User: One tryptophan stands out on this target, on a strand near the end of the chain. What does it offer a nanobody? The target is elongation factor 1-beta from Candidatus Bathyarchaeota archaeon, possibly just one domain of it.
Target sequence: MKERLVMVQLKIFPENNEVNLEKLKRDITSVLPQTMNIKKIVEEDLAYGYKVLKAFITMPEETEGGTTKLEEIISSVSGVTQVDVELVWRYEF
Starting nanobody, numbered sequentially: QVQLVESGGGLVQAGGSLRLSCAASGFTISDYALAWYRQAPGKEREWVAAIISVLDEIKYADSVKGRFTISRDNAKNTVYLQMNSLKPEDTAVYYCYVTGYNDYWGQGTQVTVSA

Predicted complex (target, then binder):
Amino acid sequence: MKERLVMVQLKIFPENNEVNLEKLKRDITSVLPQTMNIKKIVEEDLAYGYKVLKAFITMPEETEGGTTKLEEIISSVSGVTQVDVELVWRYEF
Amino acid sequence: QVQLVESGGGLVQAGGSLRLSCAASGFTISDYALAWYRQAPGKEREWVAAIISVLDEIKYADSVKGRFTISRDNAKNTVYLQMNSLKPEDTAVYYCYVTGYNDYWGQGTQVTVSA
């Protein structure tokens, strides 16, 4: 039986406006287990010169720890100060 | 408060067409994934189609591919299901569904396809 996937929509807050966002995206990609896949990641201007990342990441619905595990993994990346889960929805129906 | 209201169901002969509407309130459809499900008498509710606006993705169940088209009108905050080449097997109550932190379902609209 194939695993059912959920889409997790997150905001990822860099430590400051000096964080290299292209490096940050690469670092985030490199730490995710193979079961967690980035479908889209975009930069959003939040305030004067400061940008956040908006990420759409799939993972198995039955992932141990749920979205908390994903949050912990991304929060461990150097240059990330905060991770907010905005939405979770069924990706495979 | 989130609400989904389906309309457009009815009785149609096989080979005919119907267009279902799902009017949404309490949220903006372009920020969420919306789907159509259906439930025939005595069967479990099954997925039919989904529109995932933030990813520009549209997905269909194999049983309806090529016959059904999901679409949206952001100005009316409404999702549609165009159902063509209808078969008796498509007879069901059709439900609109939105997912997020909580799942919300509409009340459903009956579609009956006569032979």

Reply: That residue, W89, offers a broad, flat, greasy surface. Target residues L87, Y91 and F93 add more hydrophobic area, while K39, K40 and E92 bring charge. In the starting model, the binder's A33, I52, V54 and T99 all pack against W89, A50 sits against F93, and E57 hydrogen-bonds to Y91. Everything here, the structures as well as the effects on binding, is estimated by computation and has not been tested in the lab.

User: Start with Y32 in CDR1 and A50 in CDR2. If Y32M/A50F went into the binder, would the complex with the target be more or less stable?

Reply: Less stable, by prediction, so the starting design stays the parent. Y32 packs on target L87 and A50 on F93. In the variant, neither new side chain settles into a placement the model trusts, so its contacts can't be read. F50 may be too bulky beside F93, but the pair doesn't show which mutation does the harm.

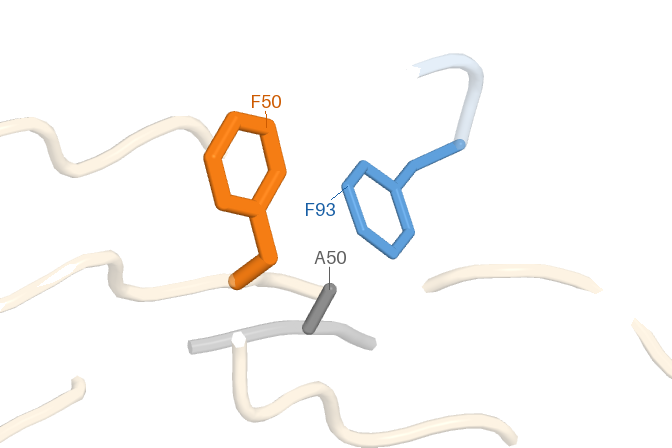
Close-up of A50F, with the old side chain gray, the new one orange and target residue F93 blue. The close-ups each come from a single predicted structure, whose polar contacts are dashed; only those that persist from model to model count as bonds in the text.

User: E57 is also in CDR2. Is the E57W variant worse at binding the target than the parent?

Reply: Yes, it is predicted to be worse, and the parent is unchanged. E57 hydrogen-bonds to target Y91; W57 has no reliably modeled position. The mutation swaps a compact acid for a large, uncharged ring, and losing the acid's polar contact is a plausible reason for the drop.

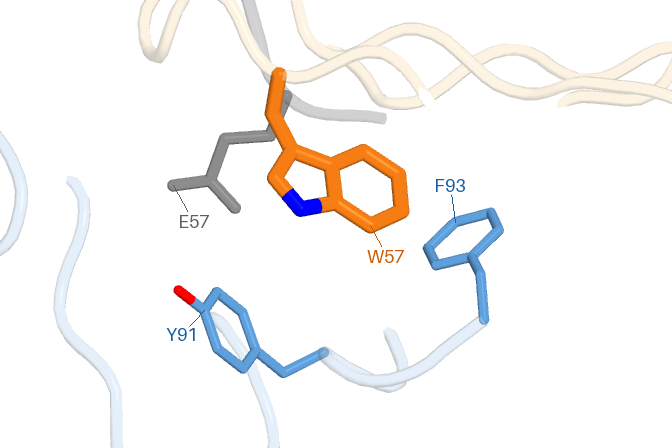
Close-up of E57W near target residues Y91 and F93.

User: Back to position 50, this time with an aliphatic side chain. Is the effect of A50L on affinity positive, negative, or null?

Reply: Positive, as predicted, and A50L becomes the parent. A50 packs on target F93, whereas L50 makes only light contact with R90, Y91 and F93. The clearer changes are nearby: the binder's L55 now packs on K39 and its K59 forms a salt bridge with E92, though A35 loses its contact with F93. The new charge pairing may account for part of the gain.

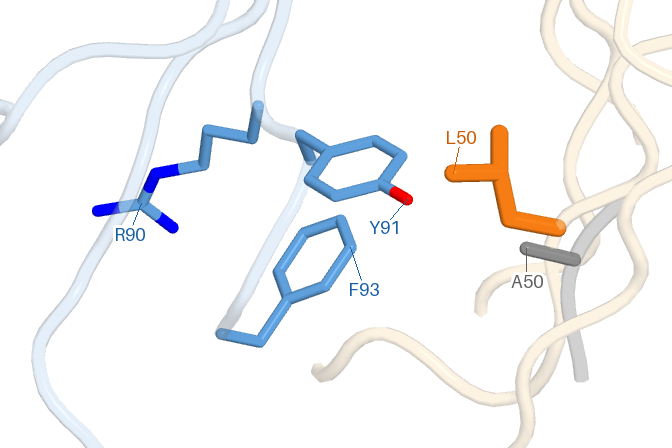
Close-up of A50L near target residues R90, Y91 and F93.

User: Now two charged CDR2 residues change while keeping their charge. Describe the change in predicted affinity resulting from E57D/K59R.

Reply: Predicted affinity falls sharply, and the parent stays. In the parent, E57 forms a salt bridge with target K39 and also hydrogen-bonds to and packs on Y91, while K59 packs on Y91 and pairs with E92. The model is unsure where either replacement goes. Since both charges are kept, side-chain size and shape probably matter too, but the blame can't be divided between the two.

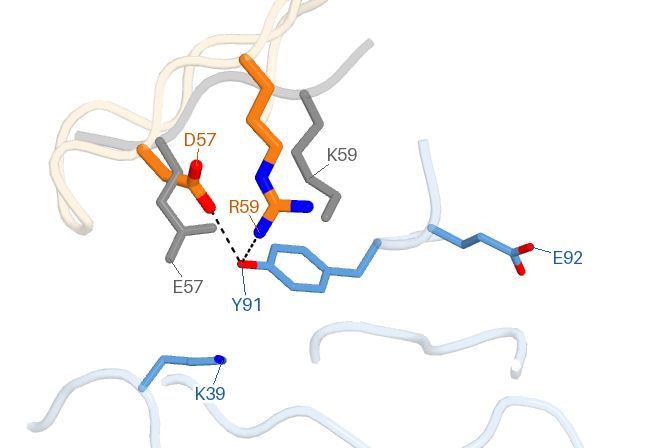
Close-up of E57D and K59R near target residues K39, Y91 and E92.

User: Over to CDR3, where T99 lies against W89. If T99M went into the binder, would the complex be more or less stable?

Reply: More stable, the model predicts, and T99M joins the parent. T99 packs on target W89 alone; M99 reaches both W89 and F93. Elsewhere, the binder's K59 gains a hydrogen bond to the backbone of Y91, and Y101 packs on L87. A longer, greasier side chain plausibly suits this aromatic surface better than a short polar one.

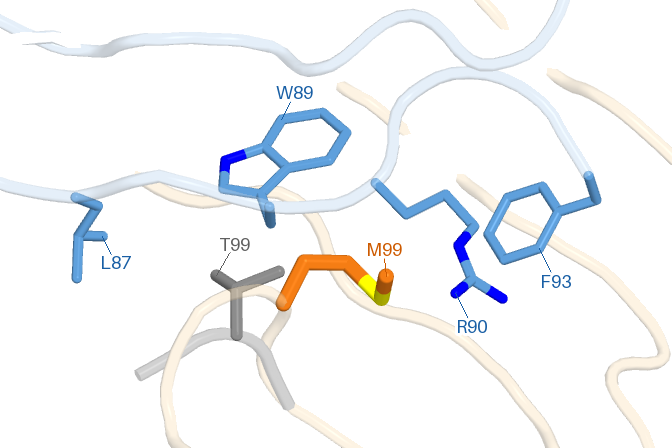
Close-up of T99M near target residues L87, W89, R90 and F93.

User: Then take that position back to something small and polar. Is the M99S variant worse at binding the target than the parent?

Reply: Yes, far worse by prediction, so M99 stays. It packs on target W89 and F93, and S99 has no dependable modeled pose to replace those contacts. Serine is too small and polar to offer much hydrophobic cover, which fits what the threonine comparison suggests.

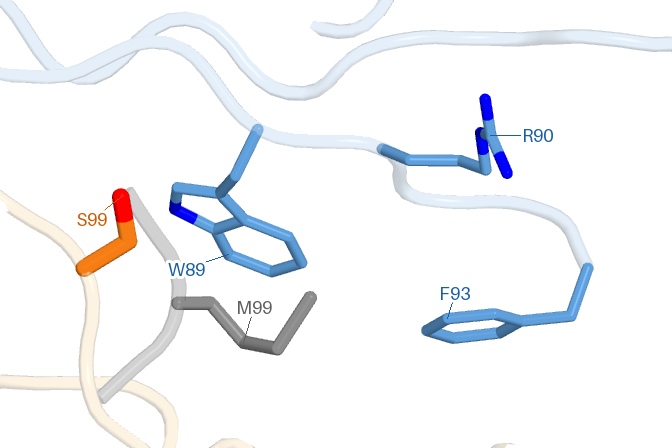
M99S laid onto the earlier design's pose, near target residues W89, R90 and F93.

User: L55 in CDR2 sits by two target lysines, and G100 is next to M99. Is the effect of L55D/G100R on affinity positive, negative, or null?

Reply: Negative, and strongly so in the prediction; the parent is kept. L55 packs on target K39 and K40, and G100 lightly touches L87, V88 and W89. Neither D55 nor R100 is placed with confidence. An acid near two lysines sounds attractive, but it gives up leucine's greasy contact, and arginine puts a long charged chain where there was none. Either could be responsible.

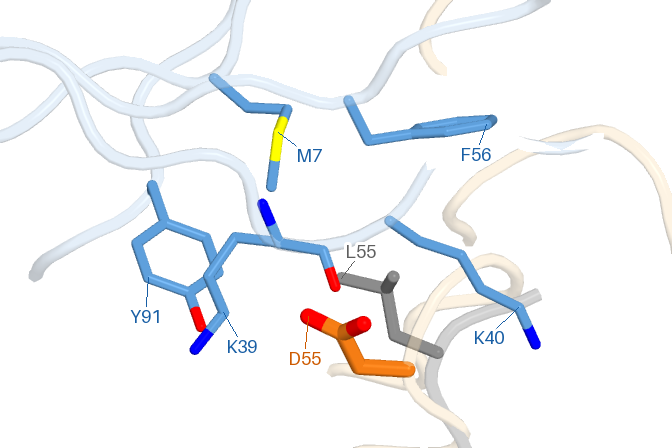
L55D laid onto the earlier design's pose, near target residues M7, K39, K40, F56 and Y91.

User: Another pair spans CDR2 and CDR3. Describe the change in predicted affinity resulting from I52S/G100H.

Reply: Predicted affinity drops by a large margin, leaving the parent as it was. I52 packs on target W89 and Y91, while G100 only brushes L87, V88 and W89. Both new side chains are left without a clear position. Serine would offer the two aromatics less hydrophobic surface, and histidine adds bulk at 100, but the pair can't separate these effects.

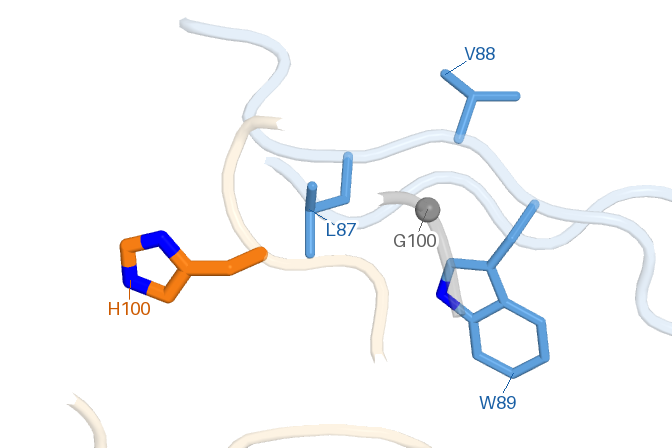
G100H laid onto the earlier design's pose, near target residues L87, V88 and W89.

User: What if both CDR2 positions stay hydrophobic? If L50I/I52F went into the binder, would the complex be more or less stable?

Reply: Much less stable, according to the prediction, and the parent holds. L50 packs on target F93 and I52 on W89 and Y91; the model can't pin down I50 or F52. Hydrophobic character is retained at both positions, so shape is the likelier problem, at one of them or both.

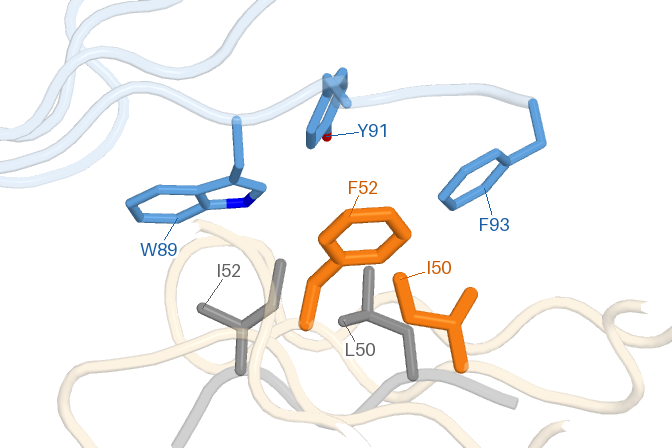
Close-up of L50I and I52F near target residues W89, Y91 and F93.

User: Next, Y32 loses only its hydroxyl while E57 becomes aromatic. Is the Y32F/E57Y variant worse at binding the target than the parent?

Reply: Yes, far worse by prediction, and it is not carried forward. Y32 packs on target L87; E57 pairs with K39 and both hydrogen-bonds to and packs on Y91. The new side chains have no certain placement. Tyrosine can't supply glutamate's negative charge to K39, and E57W alone was also predicted to be worse, so E57Y is the likelier culprit, though not a proven one.

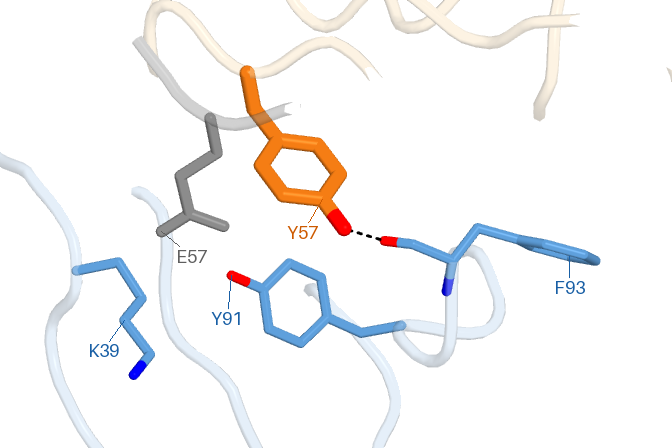
Close-up of E57Y near target residues K39, Y91 and F93.

User: I58 has no steady target contact, and G100 has only faint ones. Is the effect of I58T/G100S on affinity positive, negative, or null?

Reply: Positive in the prediction, and both mutations enter the parent. The contacts don't explain it: T58 still has no steady target contact, S100 grazes only L87, and the binder's Y101 lets go of L87. What can be said is that small serine is tolerated at 100 in this pairing. Which mutation helps remains open.

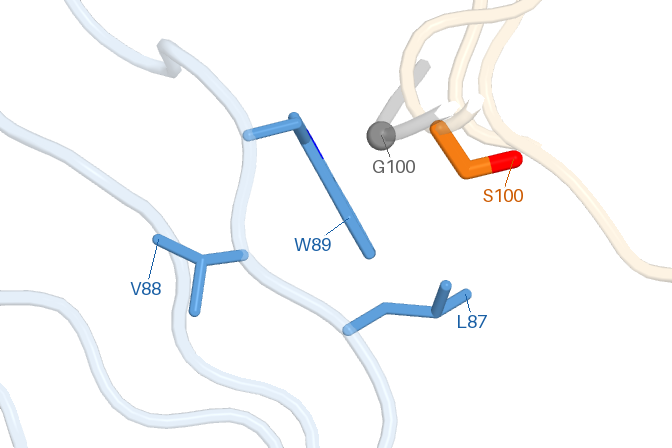
Close-up of G100S near target residues L87, V88 and W89.

User: Position 50 again, now with an aromatic ring and nothing else altered. Describe the change in predicted affinity resulting from L50Y.

Reply: Predicted affinity falls heavily, so L50 stays. Its light contacts with target R90, Y91 and F93 give way to a tyrosine the model cannot place. With no second mutation to share the blame, this suggests that a large ring fits poorly here, in line with the variant containing A50F.

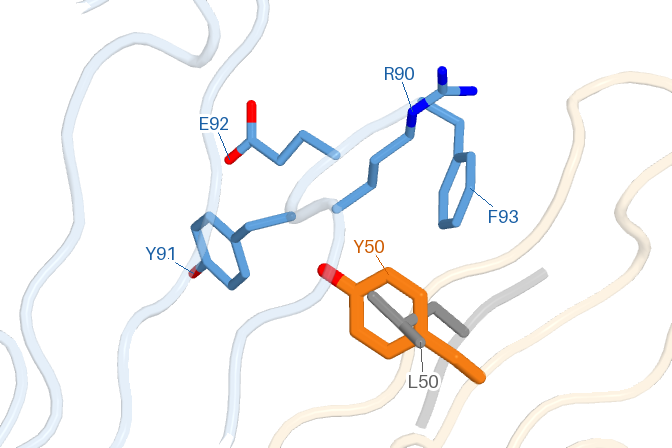
Close-up of L50Y near target residues R90, Y91, E92 and F93.

User: L34 lies in CDR1 but doesn't steadily touch the target. If L34M went into the binder, would the complex be more or less stable?

Reply: More stable, by prediction, and L34M becomes part of the parent. Neither L34 nor M34 has a steady target contact, so the interface offers no direct reason. An indirect effect, through packing inside the binder, is possible but not shown.

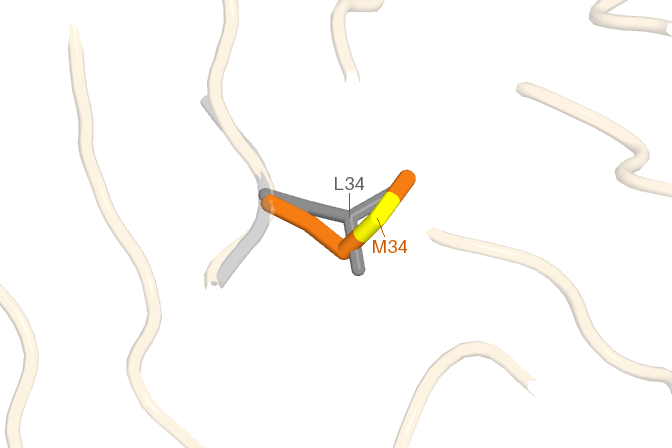
Close-up of L34M, with no target residue near enough to be drawn.

User: W89 might seem to invite more aromatic rings. Is the A33W/M99Y variant worse at binding the target than the parent?

Reply: Yes, the prediction puts it far behind, and the parent stands. A33 packs on target W89, and M99 on W89 and R90. Neither W33 nor Y99 has a trustworthy pose. Two bulky rings may crowd the space around W89, but whether one alone would be accepted is unknown.

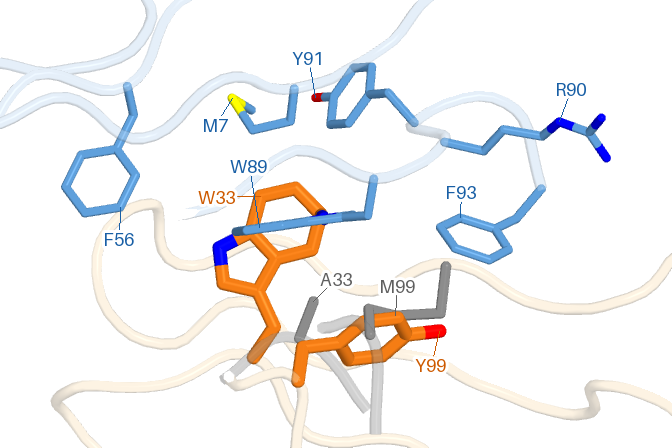
Close-up of A33W and M99Y near target residues M7, F56, W89, R90, Y91 and F93.

User: K59 now changes by itself, losing its charge. Is the effect of K59I on affinity positive, negative, or null?

Reply: Negative, with a large predicted loss, so K59 is retained. It packs on target Y91 and forms a salt bridge with E92. I59 has no well-defined pose, and being uncharged it cannot form that salt bridge, which is the simplest explanation.

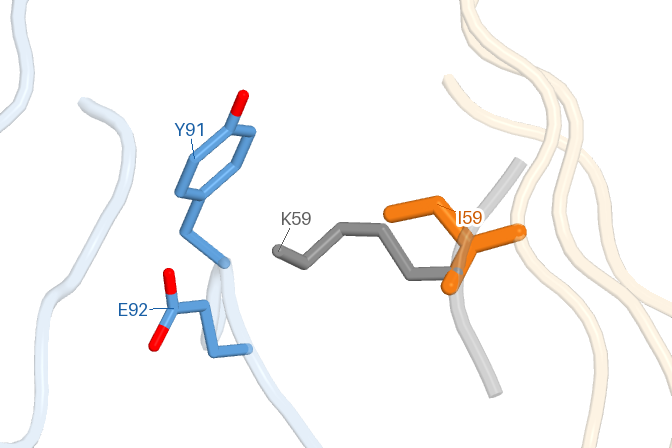
Close-up of K59I near target residues Y91 and E92.

User: Y101 in CDR3 no longer has a steady target contact. Describe the change in predicted affinity resulting from Y101F.

Reply: Predicted affinity holds roughly steady, and the parent keeps Y101. Neither Y101 nor F101 steadily touches the target, which fits a hydroxyl that matters little here. The binder's M99 does pick up packing on F93, with no clear predicted benefit.

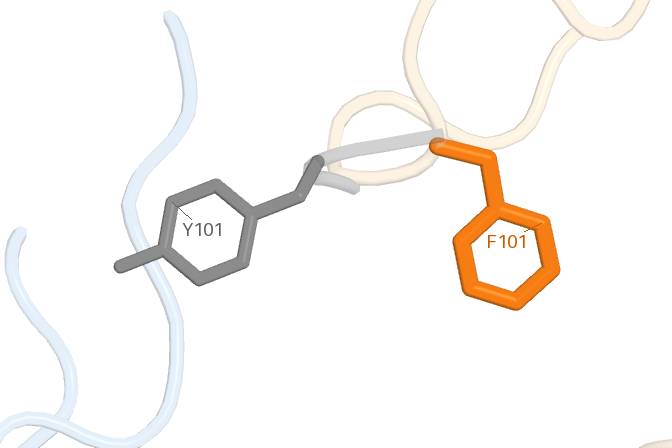
Y101F, with the old binder laid onto the new pose and no target residue near enough to be drawn.

User: Which design comes out on top, and what does this target want from a binder?

Reply: The best is the parent carrying L34M, A50L, I58T, T99M and G100S, predicted to bind far better than the start.
Final nanobody: QVQLVESGGGLVQAGGSLRLSCAASGFTISDYAMAWYRQAPGKEREWVALIISVLDETKYADSVKGRFTISRDNAKNTVYLQMNSLKPEDTAVYYCYVMSYNDYWGQGTQVTVSA

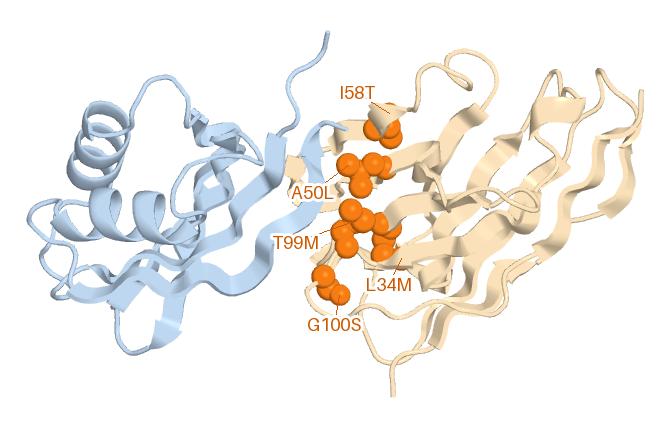
The whole final complex, target pale blue and binder pale orange, with side chains that differ from the start as orange spheres.

User: Which positions carry that interface, and what should be avoided?

Reply: The predictions favor hydrophobic side chains of moderate size against the target's aromatic strand, framed by well-placed charges. At 99, methionine covers W89 better than threonine or serine. At 50, leucine is preferred to alanine, and tyrosine is strongly disfavored; phenylalanine and isoleucine also did poorly, but only in pairs. I52 on W89 and Y91, and L55 on K39 and K40, look worth keeping, as do Y32 on L87 and A33 on W89, though all four were changed only alongside another residue.

For charge, glutamate at 57 meets K39 and Y91, and lysine at 59 meets E92 and Y91. Tryptophan at 57 and isoleucine at 59 each failed alone in the predictions. Aspartate and arginine failed together, so a matching charge may not be enough. Position 100 seems best kept small: serine appeared in an improved pair, arginine and histidine in poor ones. The gains involving 34 and 58 have no explanation in the contacts, so they are weaker guides than the rest.